Replacements in a nanobody modelled against SecB

The target was the preprotein translocase subunit SecB from Bacteroidota.

Target sequence: MSSKKEENIEFQLINIEILESEIKAPTEPLINNIVFSFDIALEQRFNVEQELIFVICDITVFPQANPEQKLGKYRSNCIFKVNNLNKYITDNKKVNLSDNFIVTINSVALSTTRGLMFSLFKGTFLQRAILPLLDPSQYKKERNKQKPYML

Starting nanobody, numbered sequentially along the chain: QVQLVESGGGLVQAGGSLRLSCAASERTFIPYHMGWFRQAPGKEREFVAAINMLFLGTDYADSVKGRFTISRDNNKNTISLQMNSLKPEDTAVYYCAASNSPLDASVPEYYKHWGQGTQVTVSS

Predicted structure:
């Protein structure tokens, strides 16, 4: 992929869908100082004819102390219109999108999902469970020794 | 349930190269991290390399930096490990793994999906 030159892709976030949202009663009493943890996965799908990229965020929330206890679930779909998408996805479905563009739409989708989850969790026992800022380009191995994630 | 399948292992002379590949069974699946771990006979499993599947940052064990390169193929939901300048101490079973945890990619306990492994043997 030759992404380092001029990768000026015109795109817009045109729609957001909430595919699944869930809050589950805890199986054990929760303490006031509970630490929440998250599982994060994405799905990406394309519709070249409509010039759409779908970025689906799949988030599970659980207590750090009990990872098997699912407390919340959120699936969102961020729908991007990408002008001339057929230039970047060929007849044999080869994806020629730059790394910078991929990171950009994933970052937008994850940030959007953070806001959606905040709205769902407001006024609940999950209201302090905020999807953290996680950009591994900022965290080389030397820097990672300072992160609170090592608790 | 996602399955991970490694390929590309084998026997190689010291100084040689191998390319390992790992494919996930579900093509649309994008975990938070994918990585490679290895285990030599009589030793603990050790971290080799990882890639963040969302932001594309990479991390390497000090013992392989500059010799090994992890990469992702967007079309096939596949990661690869290019291993150059191989040494006898690189002999091990290499495991592909996937994690949905945003935490430290070098920590094997955060990985919930593991391949069955592929043998790499480096002879002198």
């Amino acid at each position: 992929m030759s992404s380092k030159k001029e990768e000026n892709i015109e795109f817009q976030l045109i729609n957001i869908e909430i595919l699944e949202s869930e809050i589950k009663a805890p199986t054990e009493p929760l303490i006031n100082n509970i630490v929440f943890s998250f599982d994060i996965a994405l799905e990406q799908r394309f519709n070249v004819e409509q010039e759409l990229i779908f970025v689906i965020c799949d988030i599970t929330v659980f207590p750090q102390a009990n990872p098997e206890q699912k407390l919340g679930k959120y699936r969102s779909n961020c729908i991007f219109k990408v002008n001339n998408l057929n230039k970047y996805i060929t007849d044999n479905k080869k994806v020629n999108l730059s790394d910078n563009f991929i990171v950009t739409i994933n970052s937008v989708a994850l940030s959007t999902t953070r806001g959606l989850m905040f709205s769902l969790f407001k006024g609940t026992f999950l209201q302090r469970a905020i999807l953290p800022l996680l950009d591994p380009s900022q965290y080389k191995k030397e820097r990672n020794k300072q992160k609170p994630y090592m608790l | 349930q996602v399955q991970l399948v490694e390929s590309g292992g084998g026997l190689v002379q010291a100084g040689g190269s191998l390319r390992l590949s790992c494919a996930a069974s579900e093509r649309t699946f994008i975990p938070y991290h994918m990585g490679w771990f290895r285990q030599a006979p009589g030793k603990e499993r050790e971290f080799v390399a990882a890639i963040n599947m969302l932001f594309l940052g990479t991390d390497y064990a000090d013992s392989v930096k500059g010799r090994f390169t992890i990469s992702r193929d967007n079309n096939k939901n596949t990661i690869s490990l290019q291993m150059n300048s191989l040494k006898p101490e690189d002999t091990a079973v290499y495991y592909c793994a996937a994690s949905n945890s945003p935490l430290d990619a070098s920590v094997p306990e955060y990985y919930k999906h593991w391949g069955q492994g592929t043998q790499v043997t480096v002879s002198s």

All structures and effects were computed predictions, with no laboratory measurement behind them.

In round 1, incorporating T28I/L56Q was predicted to reduce affinity sharply, and the variant could not be placed reliably. The binder's CDR1 Thr28 had only grazed target residues Leu42 to Arg45, whereas CDR2 Leu56 had rested against the target's helical Asp99 and Val103. Polar glutamine may have suited that patch poorly, but the replacements were not separated. The starting design remained the template.

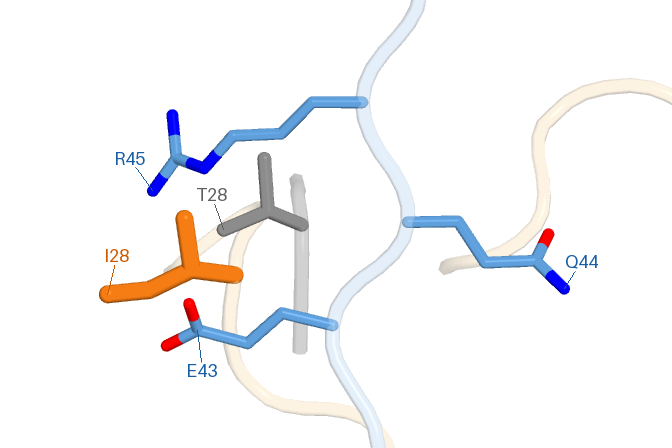
T28I on the earlier pose near Glu43, Gln44 and Arg45, with the old side chain gray, the new one orange and target residues blue. Each close-up shows one of several predicted models, with close polar atoms joined by dashes; the discussion ignores those that don't recur across predictions.

In round 2, binding was evaluated for I30L/P31W/L103P, which hurt predicted binding severely and left no dependable pose. In CDR1, Ile30 had formed a backbone hydrogen bond with the target's strand residue Leu42 and nestled against Leu42 and Gln44. The binder's Pro31 had marginal contacts, and its CDR3 Leu103 had no stable ones. Disturbed strand pairing was a possible cause, and the variant was discarded.

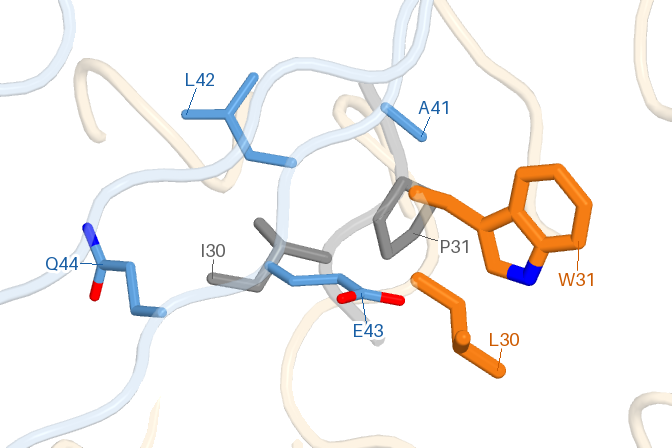
I30L/P31W on the earlier pose, beside target residues Ala41 to Gln44.

Round 3 flagged F55G as a large predicted affinity loss, with no reliable binding arrangement. The CDR2 Phe55 ring had covered the target's Ser107, Leu110 and Pro136. Glycine removed that hydrophobic surface and probably loosened the loop, so the template kept phenylalanine.

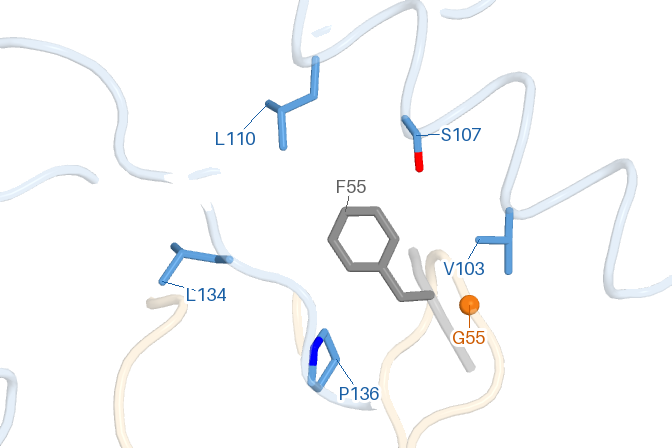
F55G on the earlier pose, with target residues including Ser107, Leu110 and Pro136.

In round 4, variant I30Y/L103Y, modelled against the target, showed a large loss in affinity and was dropped. Its placement was uncertain. Tyrosine may have been too bulky for the space Ile30 occupied beside the target's Leu42 and Gln44, although the CDR3 replacement could also have contributed.

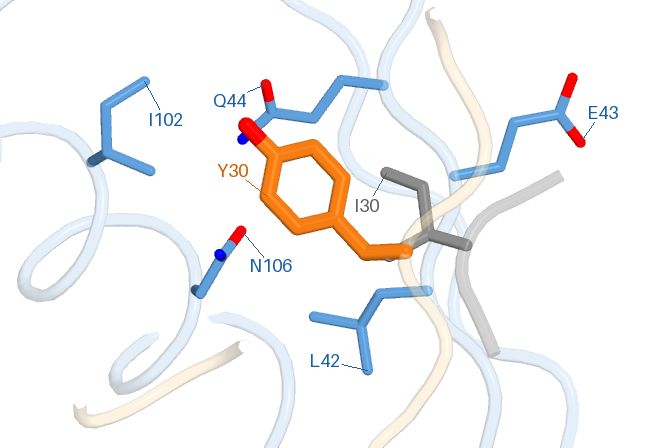
I30Y with target residues including Leu42, Gln44 and Asn106.

After I30F/D59Y/S101N in round 5, the binder was predicted to hold the target far more loosely than the template did, and the template stood. No trustworthy pose emerged. The binder's Asp59 had only brushed the target's Lys141, and Ser101 had brushed Phe38 and Asp39. Every variant lacking Ile30 had now fared badly, suggesting that its β-branched shape suited the strand pairing, though it was never replaced alone.

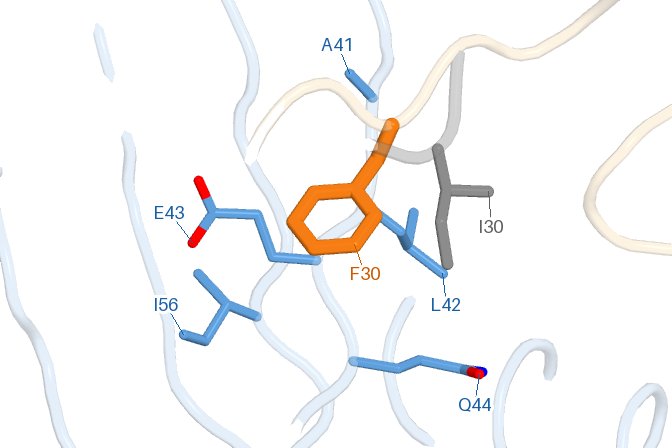
I30F on the earlier pose, with target residues including Ala41, Leu42 and Gln44.

In round 6, incorporating N100M/L103D was predicted to boost affinity, and the variant became the template. CDR3 Met100 kept asparagine's backbone hydrogen bond to the target's Ile40 and its contacts with Asp39 and Ile40, while also reaching Ala41. The binder's Thr28 gained contact with the target's Glu43. A longer nonpolar side chain plausibly covered the strand better, but Asp103, despite lacking a persistent contact, could not be denied a share of the gain.

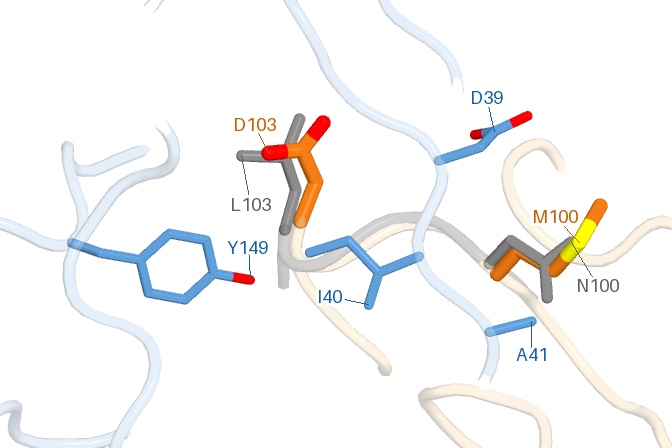
N100M/L103D with target residues Asp39, Ile40, Ala41 and Tyr149.

Round 7 evaluated binding for M100W, which hurt it greatly in the prediction. Tryptophan touched the same target residues, Asp39 to Ala41, and kept the backbone hydrogen bond, so the contacts did not explain the result. The rigid ring may have fitted less well than flexible methionine, which was retained.

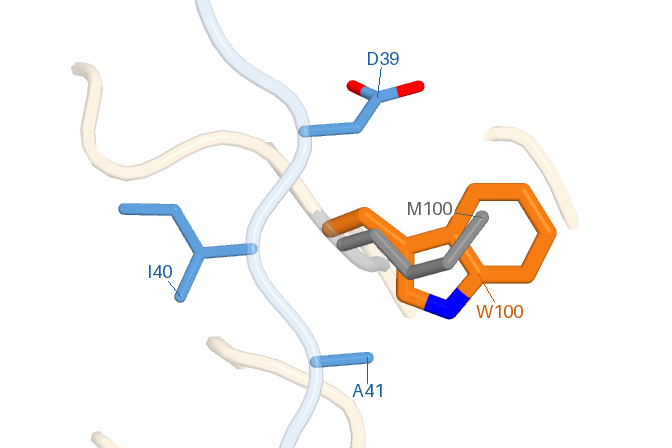
M100W beside target residues Asp39, Ile40 and Ala41.

Round 8 flagged L56F as a predicted affinity gain. Phe56 preserved leucine's contacts with the target's Asp99 and Val103 and added Ile102, although the binder's Thr28 lost its contact with Glu43. The broader ring probably covered this partly hydrophobic helix face more fully. It joined the template.

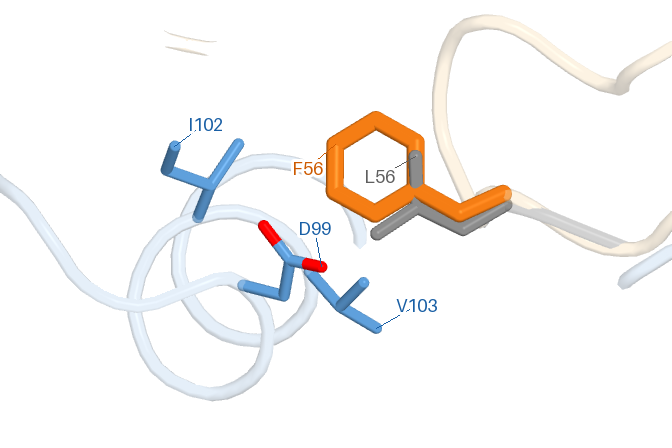
L56F against target residues Asp99, Ile102 and Val103.

In round 9, variant H33A/F56L/D103T showed a large computed loss in affinity and was set aside. The pose shifted, leaving Leu56 against only the target's Asp99 and separating the binder's Phe55 from Asn106. CDR1 Ala33, where histidine had made no regular contact, met the target's Tyr139, as did the binder's Ala105 and, faintly, Thr103. These additions apparently failed to offset the reduced helix coverage.

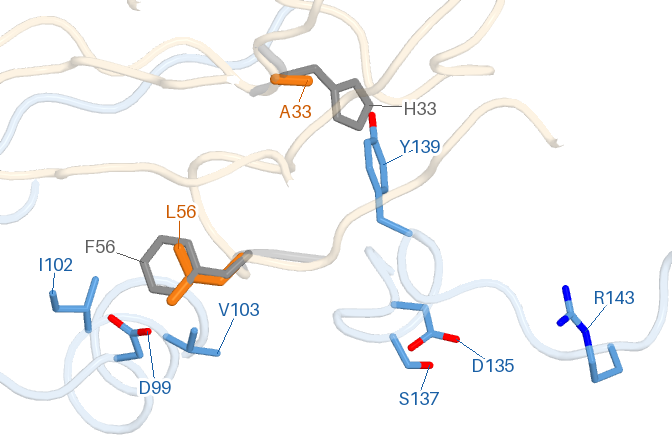
H33A/F56L with target residues including Asp99, Ile102, Val103 and Tyr139.

After R27Q in round 10, the binder was expected to hold the target about as tightly as the template did. Neither residue at this CDR1 position engaged the target consistently, which probably made the charge dispensable. The replacement was not adopted.

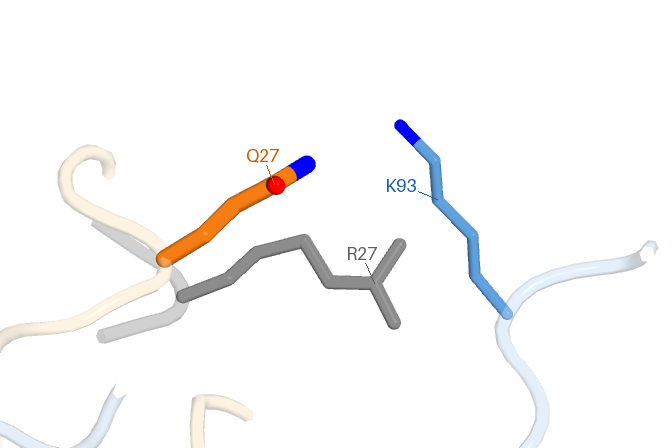
R27Q near the target's Lys93.

In round 11, incorporating K112R was predicted to leave affinity essentially unaltered. Both CDR3 side chains formed a salt bridge with the target's Asp39, suggesting that either positive group served. The template kept lysine.

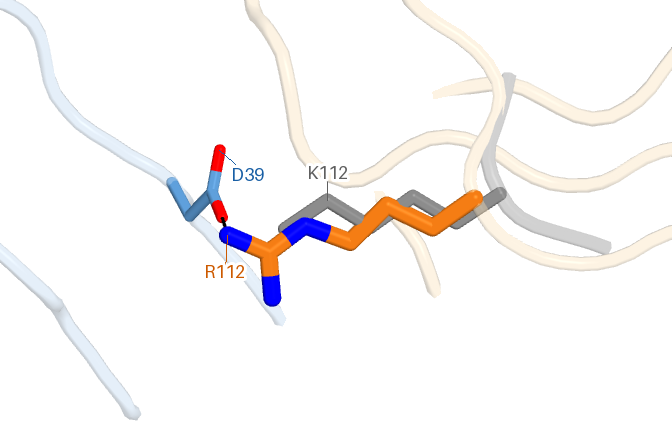
K112R beside the target's Asp39.

Round 12 evaluated H33R, which neither helped nor hurt predicted binding appreciably. Arginine, like histidine, found no lasting target partner. The neighbouring Tyr32 gained a backbone hydrogen bond with the target's Ile40 without evident benefit, and the template was unchanged.

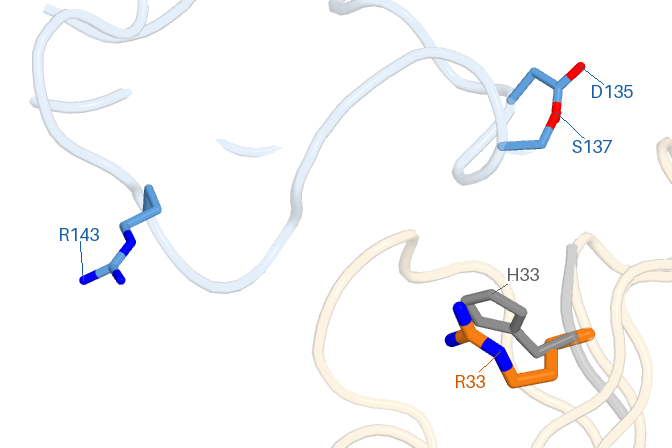
H33R near target residues Asp135, Ser137 and Arg143.

Round 13 flagged P102D as a predicted affinity loss. CDR3 Pro102 had leaned on the target's Ile40, whereas aspartate contacted Pro132 instead. Placing a charge among nonpolar residues and giving up proline's rigidity were both plausible costs. Proline stayed.

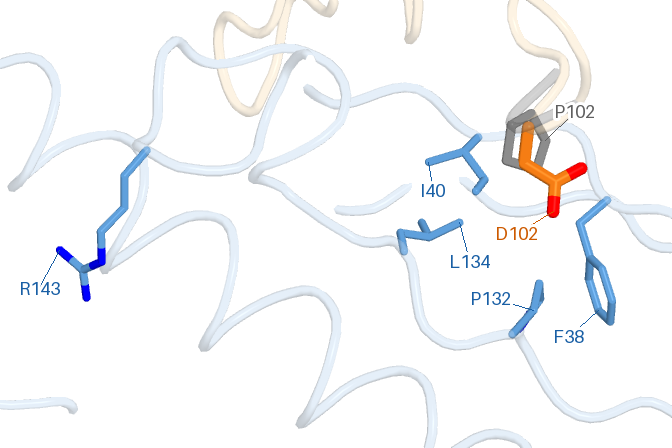
P102D with target residues including Ile40, Pro132 and Leu134.

In round 14, variant T28Y/D59V/K112R, modelled against the target, showed a gain in affinity and became the template. Tyr28 lay against the target's Arg45, a favorable type of partner for an aromatic ring, in place of threonine's backbone hydrogen bond with Gln44. CDR2 Val59 just reached the target's Gln138, and Arg112 maintained the salt bridge. The binder's His33 now contacted and hydrogen-bonded to the target's Tyr139, while Ala105 made a backbone hydrogen bond to Gln138. Since K112R alone had been neutral, the other two replacements were likelier contributors, but neither was isolated.

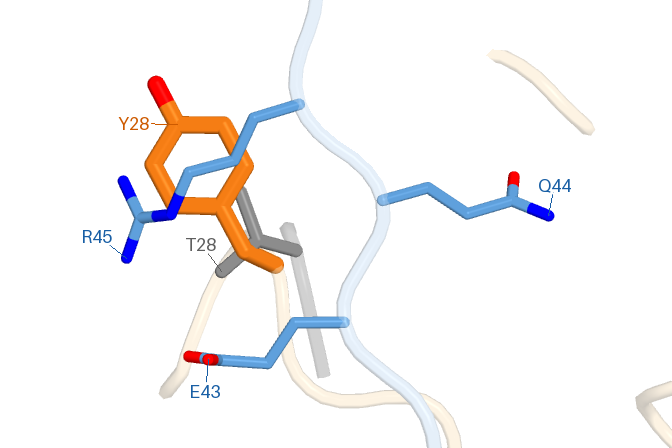
T28Y beside target residues Glu43, Gln44 and Arg45.

After Y28T/H33A/F56G in round 15, the binder was predicted to hold the target far more loosely than the template did, with no credible pose. The replacements removed the rings that had met the target's Arg45, Tyr139 and Asp99–Val103 helix patch. Their separate costs were unknown, and all were rejected.

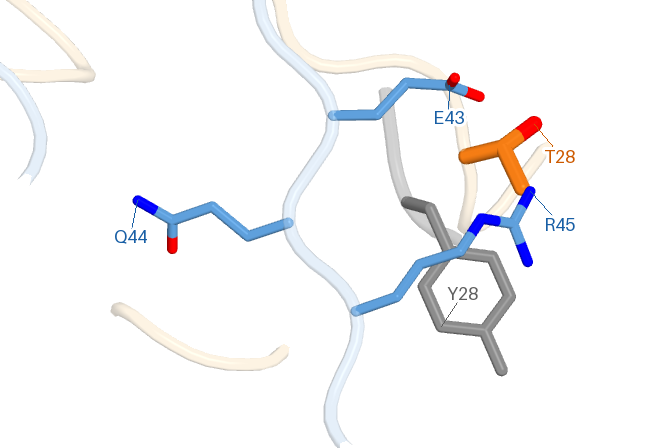
Y28T on the earlier pose, beside target residues Glu43, Gln44 and Arg45.

In round 16, incorporating G57P was predicted to reduce affinity greatly, and glycine was kept. CDR2 Gly57 had only skimmed the target's Tyr139. With proline the pose moved, the binder's Asn52 lost its contact and hydrogen bond with Tyr139, and Phe29 left the target's Ala41. Proline's restricted backbone probably distorted the loop.

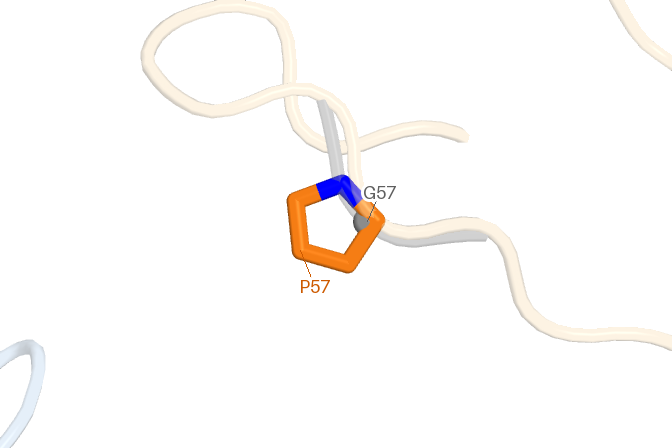
G57P with the old binder laid onto the new pose and no target residue close enough to draw.

The best design came from round 14 and carried T28Y/L56F/D59V/N100M/L103D/K112R. Its predicted binding was far better than that of the start, and its interface was modelled with confidence.

Final sequence: QVQLVESGGGLVQAGGSLRLSCAASERYFIPYHMGWFRQAPGKEREFVAAINMLFFGTVYADSVKGRFTISRDNNKNTISLQMNSLKPEDTAVYYCAASMSPDDASVPEYYRHWGQGTQVTVSS

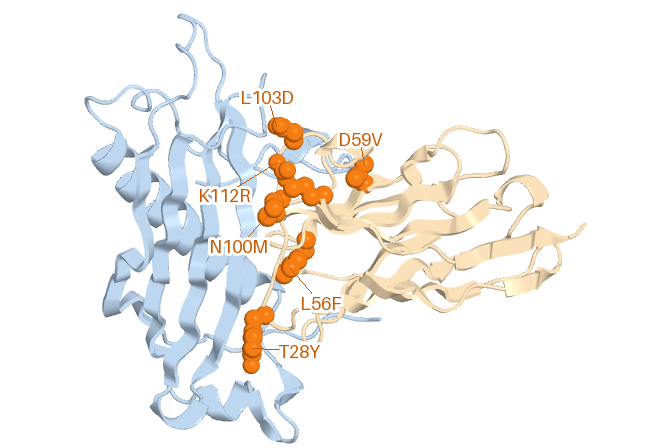
The whole final complex, with the target pale blue, the binder pale orange and side chains differing from the start as orange spheres.

Overall, the predictions favored a binder that paired with the target's Asp39–Arg45 strand and covered its Asp99–Leu110 helical surface. Along the strand, the binder's Ile30 and Met100 supplied backbone hydrogen bonds and nonpolar side chains, with Pro102 against the target's Ile40, Tyr28 against Arg45, and lysine or arginine at position 112 opposite Asp39. On the helical surface, phenylalanines at binder positions 55 and 56 were favored, with the clearest evidence coming from single replacements. The final model also held the target's Tyr139 through the polar side chains of His33 and Asn52, and included framework contacts from Arg72 to the target's Asp99 and from Asn75 to Lys94 and Val95. The predictions argued against glycine at binder position 55, proline at 57, tryptophan at 100 and aspartate at 102. Replacing Ile30, or putting glutamine or glycine at 56, also appeared unfavorable, although those changes were seen only in combinations.